Interviewer: The target is a YqcC family protein from Enterobacteriaceae: MQMSIHNQVRRSLQAIEQSMRDLALWQAGPPEPEAFSSTEPFCIDSMSAEAWLQWVFLPRMYALLDAEA

The starting nanobody, numbered sequentially, is: DVQLVESGGGLVQPGGSLRLSCAASGRTISGYTMGWFRQAPGKAREFVVAIHWTGIIKDAVSLEGRFTISRDNAKNTVYLQINSLRPEDTAVYYCASIFVTPRYKWGDEEDYDYWGQGTLVTVSS

Structure prediction before any mutation:
């Protein structure tokens, strides 16, 4: 059964989240609000790569999917 | 804690435009989802538009794109531009915010932690 691209992306995002949890990379709380003001790629000057994935990348991707463009 | 103060409401004619402001203090808004809600007389409060902390915007489909949110992190302020005003847009408009959560939240008012006192917009001839 073929799945829509939207559904395929959603499953991939869920797999990323699960992998981060399995590797103990998933944090209980977010960075301070100021960390989200970064102008650098991937917020490299204000948060770790794991934090960026958890609090910026994944939420942005889910928001795009839910906006149903 | 974030404190929110709305301004810019008033009496406008149908077809007009209005820009509301929501000045935030206490914390920078960069890590918050910021939203606008409204409550018309005798009706439940309803979602208008929100801007996620990652920059993605979602609006209420029923409002046909007439409502545009923007934010200015340097001024710690969020704006609501309302175009093509109609009498049914008459309501108290509220600014609201929620700090970054494990899952994003947008349209359910019970998810928002901080609320302004509201600013009244009246659209009438």

Designer: Every structure and binding effect here is a computed prediction, with no experimental measurement behind it.

Interviewer: Round one is T54I+I56S, in the binder's CDR2. T54 rests against target V56, P59 and R60, hydrogen-bonding to R60 through its backbone, while I56 meets target R60, A63 and L64. What happens?

Designer: The pair is predicted to impair binding, so the starting design remains the parent. No reliable pose emerges. Serine may cover that helical patch poorly, or isoleucine may crowd position 54.

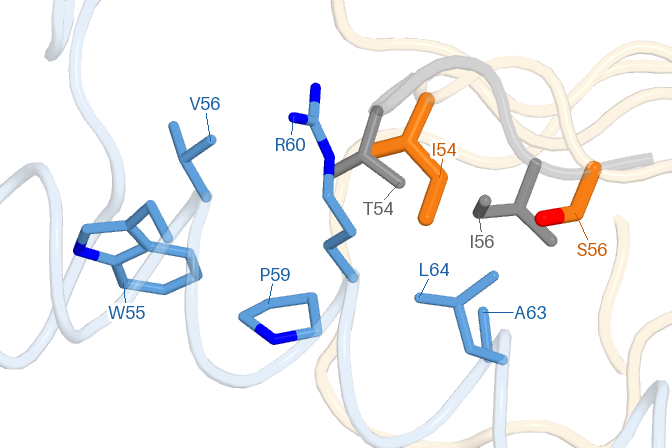
T54I+I56S near target V56, P59, R60, A63 and L64, with old side chains gray, new ones orange and target residues blue. Each close-up shows one of several predicted models, with close polar atoms joined by dashes; the description keeps to bonds found in a majority of the models.

Interviewer: And R27I+T54F+V100W? Besides T54, this replaces R27, which touches target P33 and forms salt bridges with E32 and E34, and V100, nestled against target P30, F36 and W55.

Designer: These edits are predicted to impair binding and are dropped. The pose is uncertain, but bulky rings may not fit where small branched side chains sit.

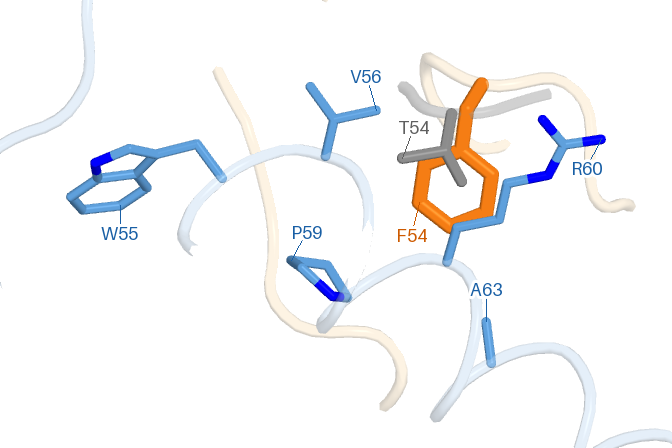
T54F beside target W55, V56, P59, R60 and A63.

Interviewer: F99L+W106V changes CDR3, where F99 lies against target P30 and P33, and W106 against target A63.

Designer: Predicted binding is about the same, and the parent stays. The pose is unresolved, though the result suggests neither ring is essential.

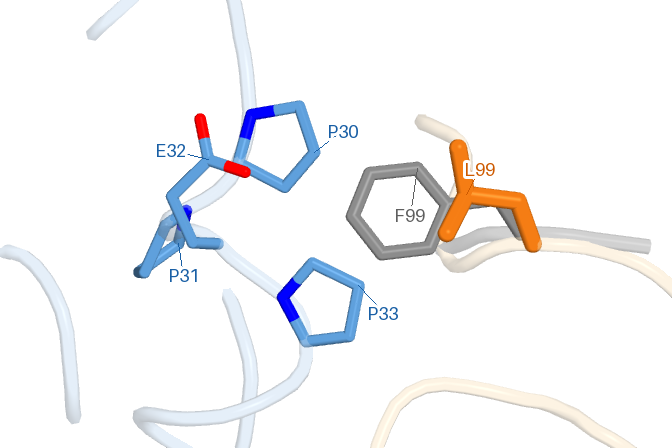
F99L beside target P30, P31, E32 and P33.

Interviewer: What about W53Y+T54L+V100A? Alongside T54 and V100, it changes W53, which contacts target F36 and P59 and hydrogen-bonds to the backbone of target W55.

Designer: The combination is predicted to impair binding and is set aside. It disturbs several residues around target W55 and P59 at once, and without a dependable pose I can't single one out.

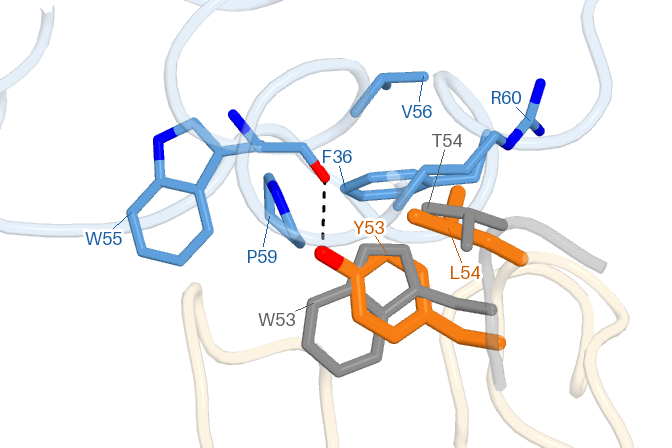
W53Y+T54L near target F36, W55, V56, P59 and R60.

Interviewer: Next is G31S+K58H+F99R. G31 grazes target P33 and F36, K58 brushes target D66, and F99 meets the prolines.

Designer: This is predicted to impair binding, so nothing carries forward. The placement is unclear, but charged arginine may suit a nonpolar proline surface poorly.

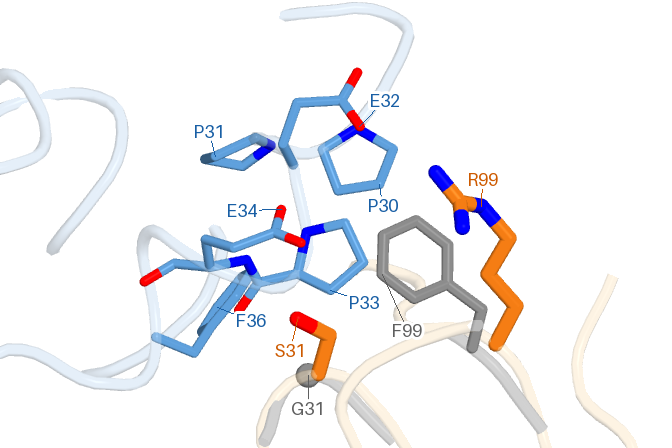
G31S+F99R, laid onto the parent's pose, near target P30, P33 and F36.

Interviewer: How does T28H+S30L+Y104V fare? T28 touches target P33 and E34. S30 meets target F36 and S37, hydrogen-bonding to the latter. Y104 lies along target Y62, A63 and D66, with a hydrogen bond to D66.

Designer: Binding is predicted to stay roughly level, and the parent is retained. No pose is trustworthy, but those hydrogen bonds may be dispensable.

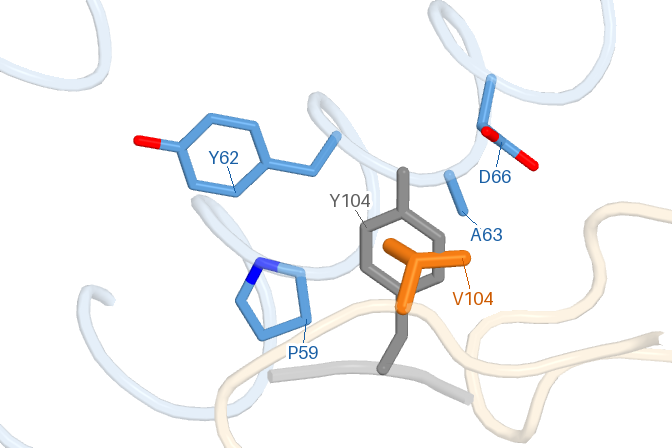
Y104V beside target P59, Y62, A63 and D66.

Interviewer: And Y104N alone, replacing that same tyrosine beside target Y62, A63 and D66?

Designer: It is predicted to improve binding and gives us a new parent. N104 trades those contacts for target P59, touching it and hydrogen-bonding to its backbone. A short amide can donate to a backbone carbonyl, and probably fits this helix more comfortably than the large ring.

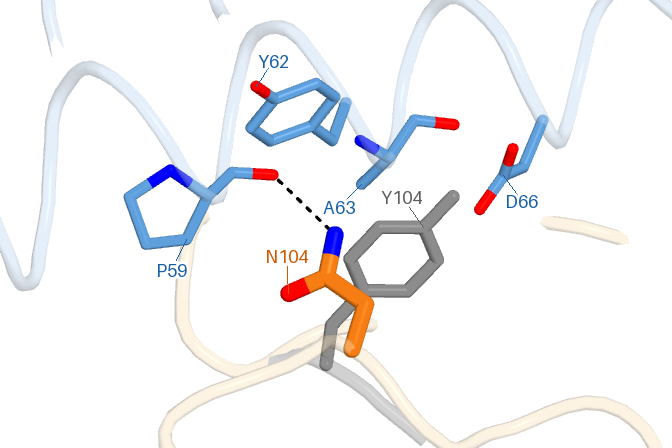
Y104N beside target P59, Y62, A63 and D66.

Interviewer: Now I56V+V100A+T101S. I56 covers target R60, A63 and L64, V100 meets target P30, F36 and W55, and T101 skims W55.

Designer: Predicted binding hardly moves, so the edits aren't kept. The binder's new valine retains isoleucine's partners, S101 still skims target W55, and A100 holds only W55. Modest trimming seems tolerable here.

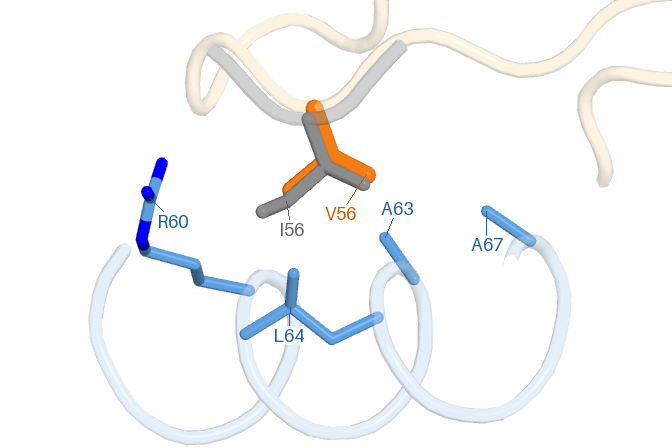
I56V beside target R60, A63, L64 and A67.

Interviewer: What of T54L+N104F? Both old residues touch target P59, with T54 also bonded to R60 and N104 to the P59 backbone.

Designer: They are predicted to impair binding sharply and are discarded. There is no credible pose. Phenylalanine cannot make the amide's hydrogen bond, and leucine may be too large for threonine's place.

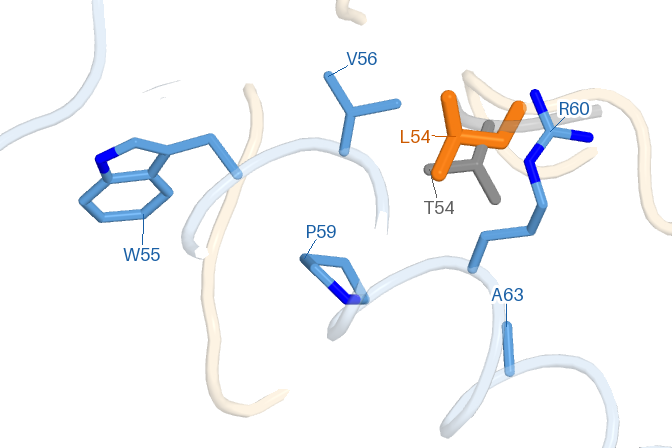
T54L beside target W55, V56, P59, R60 and A63.

Interviewer: T54D+P102V changes that threonine beside target V56, P59 and R60, plus a proline now only grazing target W55.

Designer: This pair is predicted to impair binding greatly, leaving the parent in place. The pose is unreliable. Despite nearby target R60, aspartate may pay for burying its charge against valine and proline, and losing P102 could loosen CDR3.

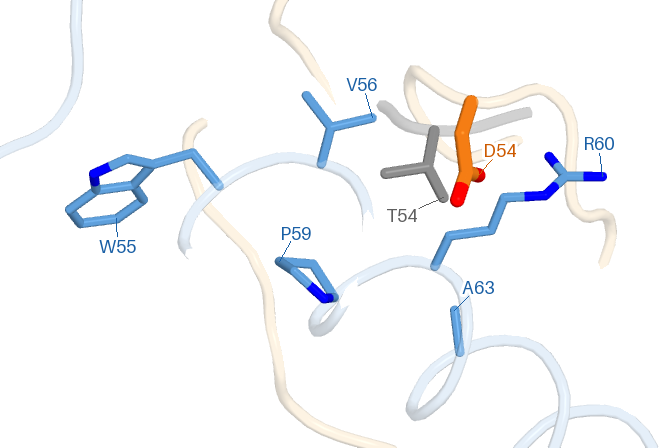
T54D, laid onto the parent's pose, near target V56, P59 and R60.

Interviewer: In the parent, K58 now rests against target A67. What does K58L do?

Designer: It makes little predicted difference and isn't adopted. Leucine touches A67 too, so the contact probably needs only a stretch of hydrocarbon, which either side chain supplies.

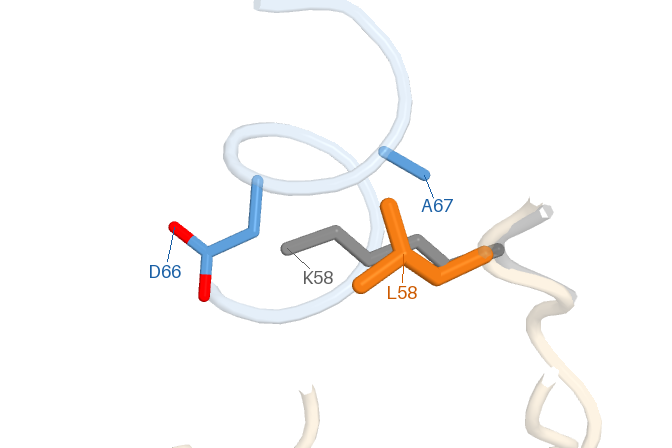
K58L beside target D66 and A67.

Interviewer: And S30A+I57T? S30 contacts target F36 and hydrogen-bonds to S37, while I57 just reaches target A67.

Designer: Together they are predicted to improve binding, and both enter the parent. A30 stays against F36 and S37 without the hydrogen bond, and T57 remains marginal. A methyl group may suit the phenylalanine better than a hydroxyl does, but the contacts don't establish which edit helps.

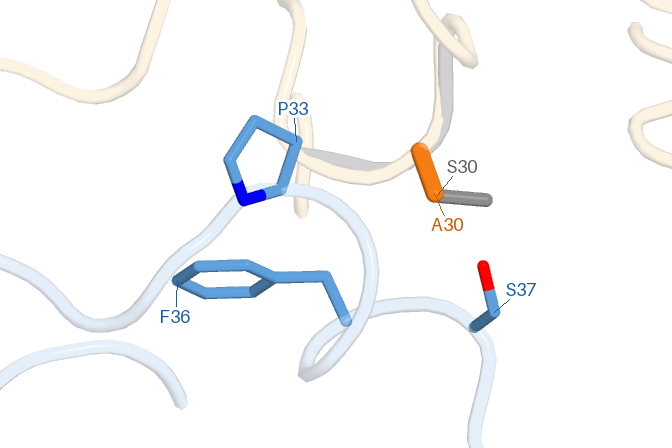
S30A beside target P33, F36 and S37.

Interviewer: Then G31A+W53Y. G31 lightly touches target P33 and F36. W53 sits against target F36 and P59, bonded to the W55 backbone.

Designer: The pair is predicted to improve binding and is carried forward. A31 settles against P33 and F36, while Y53 keeps tryptophan's interactions and adds contact with W55. Binder K58 gains contact with target A67, and P102 with W55. Meanwhile binder R27 loses its salt bridge to target E32, T28 leaves E34, and Y32 leaves P33. Closer fit around F36 and W55 probably outweighs those losses. W53Y also appears in round four, so its companions evidently matter.

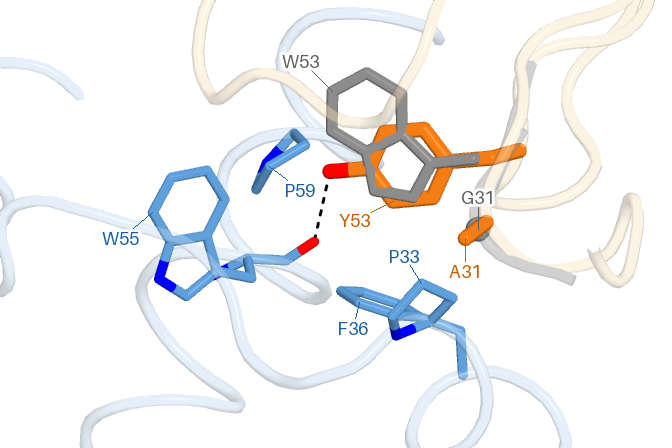
G31A+W53Y near target P33, F36, W55 and P59.

Interviewer: What about R27S+F99I+T101S? R27 now just leans on target P33, F99 covers target P30 and P33, and T101 skims target W55.

Designer: This set is predicted to improve binding and becomes part of the parent. Yet S27 and I99 only brush P33, S101 stays marginal at W55, and binder N104 loses its hydrogen bond to target P59. The contacts don't explain the gain.

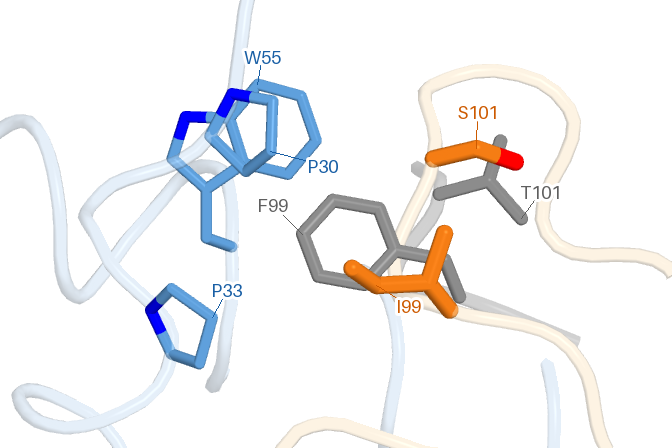
F99I+T101S near target P30, P33 and W55.

Interviewer: Next, Y53F+W106F. Y53 meets target F36, W55 and P59 and bonds to the W55 backbone. W106 lies against target A63 and A67.

Designer: These are predicted to impair binding heavily and aren't retained. F106 keeps both partners, but F53 holds only F36 and P59, losing the W55 contact and hydrogen bond. Binder N104 also shifts from target P59 to Y62. The missing hydroxyl is the likeliest cause, though it isn't isolated.

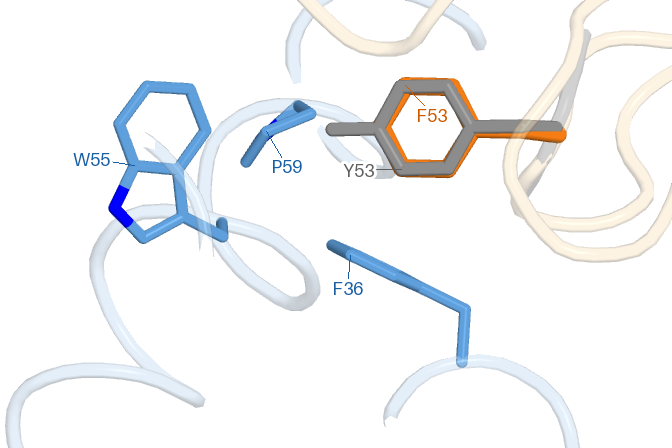
Y53F beside target F36, W55 and P59.

Interviewer: How about H52E+I99R? H52 rests against target P59 and A63, and I99 brushes target P33.

Designer: They are predicted to impair binding severely, so the parent stands. R99 contacts P33 and hydrogen-bonds to the target P31 backbone, but E52 only grazes A63. Binder A30 loses target S37, Y53 loses its close fit against W55, and I56 loses R60. Putting charges beside nonpolar surfaces may unsettle the wider interface.

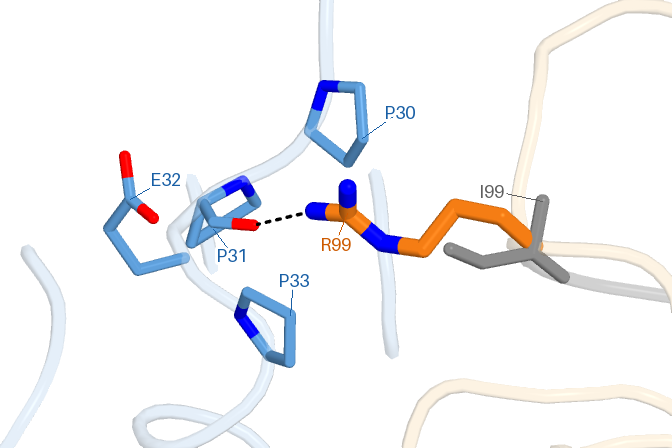
I99R beside target P30, P31, E32 and P33.

Interviewer: Y53G+T54D+I56Y changes the CDR2 residues spanning target F36, W55, V56, P59, R60, A63 and L64. What follows?

Designer: It is predicted to impair binding by a wide margin and is rejected. No convincing pose appears. Removing the ring at 53, adding charge at 54 and enlarging 56 could each spoil the fit.

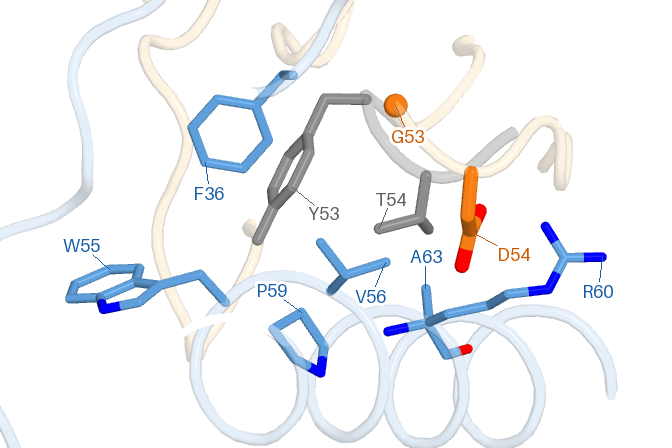
Y53G+T54D, laid onto the parent's pose, near target F36, W55, P59 and R60.

Interviewer: And Y53L+G55L? Y53 has its ring contacts and its bond to target W55, while binder G55 skims target R60.

Designer: Again the edits are predicted to impair binding greatly, and neither is kept. The pose is undetermined. Leucine at 53 lacks both ring and donor, and replacing glycine may strain the CDR2 turn.

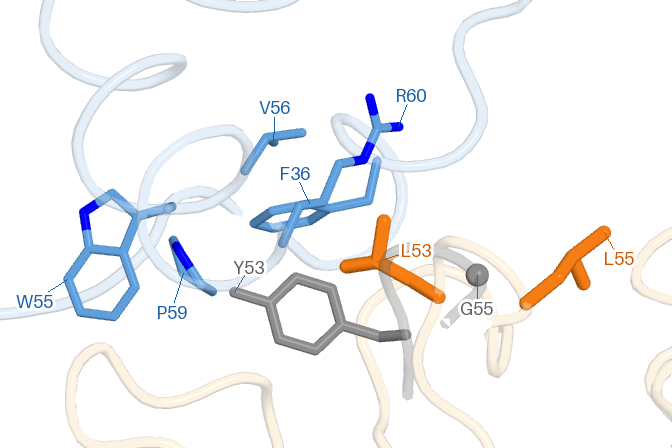
Y53L+G55L near target F36, W55, V56, P59 and R60.

Interviewer: What does H52N+S101L do? H52 contacts target P59 and A63, and S101 grazes target W55.

Designer: It is predicted to impair binding steeply, and the parent is unchanged. With no secure pose, I can only suggest that asparagine covers P59 less well than histidine, or that leucine crowds W55.

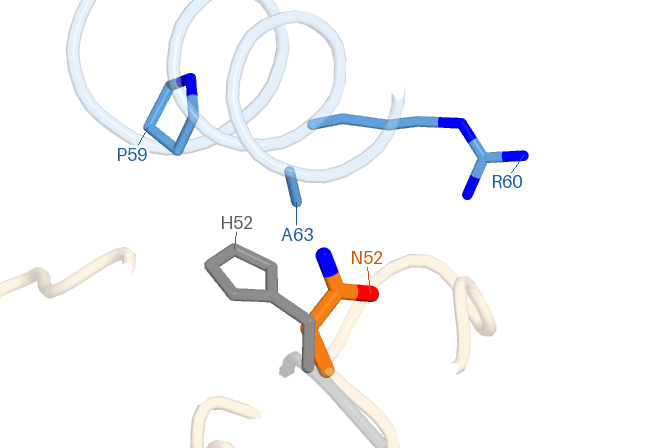
H52N, laid onto the parent's pose, near target P59, R60 and A63.

Interviewer: Which design comes out best overall?

Designer: The parent from round fourteen, carrying R27S+S30A+G31A+W53Y+I57T+F99I+T101S+Y104N. It has a confidently modelled interface and is predicted to bind far better than the start.

Its sequence is: DVQLVESGGGLVQPGGSLRLSCAASGSTIAAYTMGWFRQAPGKAREFVVAIHYTGITKDAVSLEGRFTISRDNAKNTVYLQINSLRPEDTAVYYCASIIVSPRNKWGDEEDYDYWGQGTLVTVSS

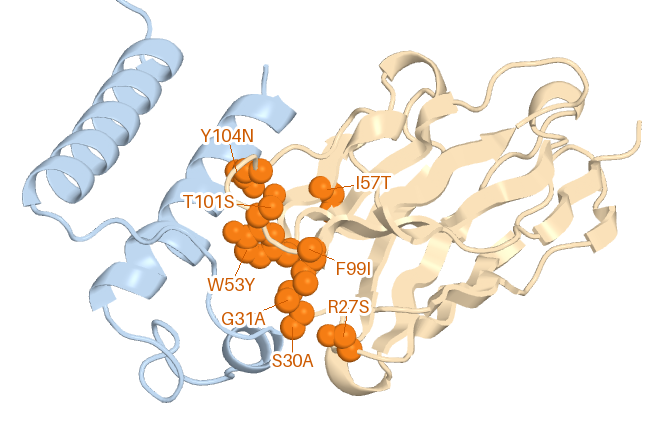
The whole final complex, target pale blue and binder pale orange, with side chains that differ from the start as orange spheres.

Interviewer: So what does this target want from a binder?

Designer: The predictions favor a close, largely nonpolar fit over its helical surfaces, from P33 to S37 and from W55 to A67. CDR2 carries the center. Binder position 53 seems to need an aromatic ring with a hydrogen-bond donor, such as tyrosine, to meet target F36 and P59 and bond to the W55 backbone. Around it, the models favor H52 against target P59 and A63, compact T54 against V56, P59 and R60, and isoleucine or valine at 56 over R60, A63 and L64.

In CDR1, they favor alanines at 30 and 31 beside target F36, with T28 touching target P33 and hydrogen-bonding to S37. In CDR3, the clearest preference is asparagine over tyrosine at 104, beside target P59, even though its hydrogen bond doesn't persist. Binder V100 and P102 cover target W55, and W106 covers A63 and A67. The starting salt bridges from R27 appear dispensable.

The predictions argue against bulk or charge at binder position 54, replacing H52, removing the donor at 53, arginine at 99, and large side chains at 55, 100 or 101. Those warnings all come from combined edits, so each is an inference about the individual position.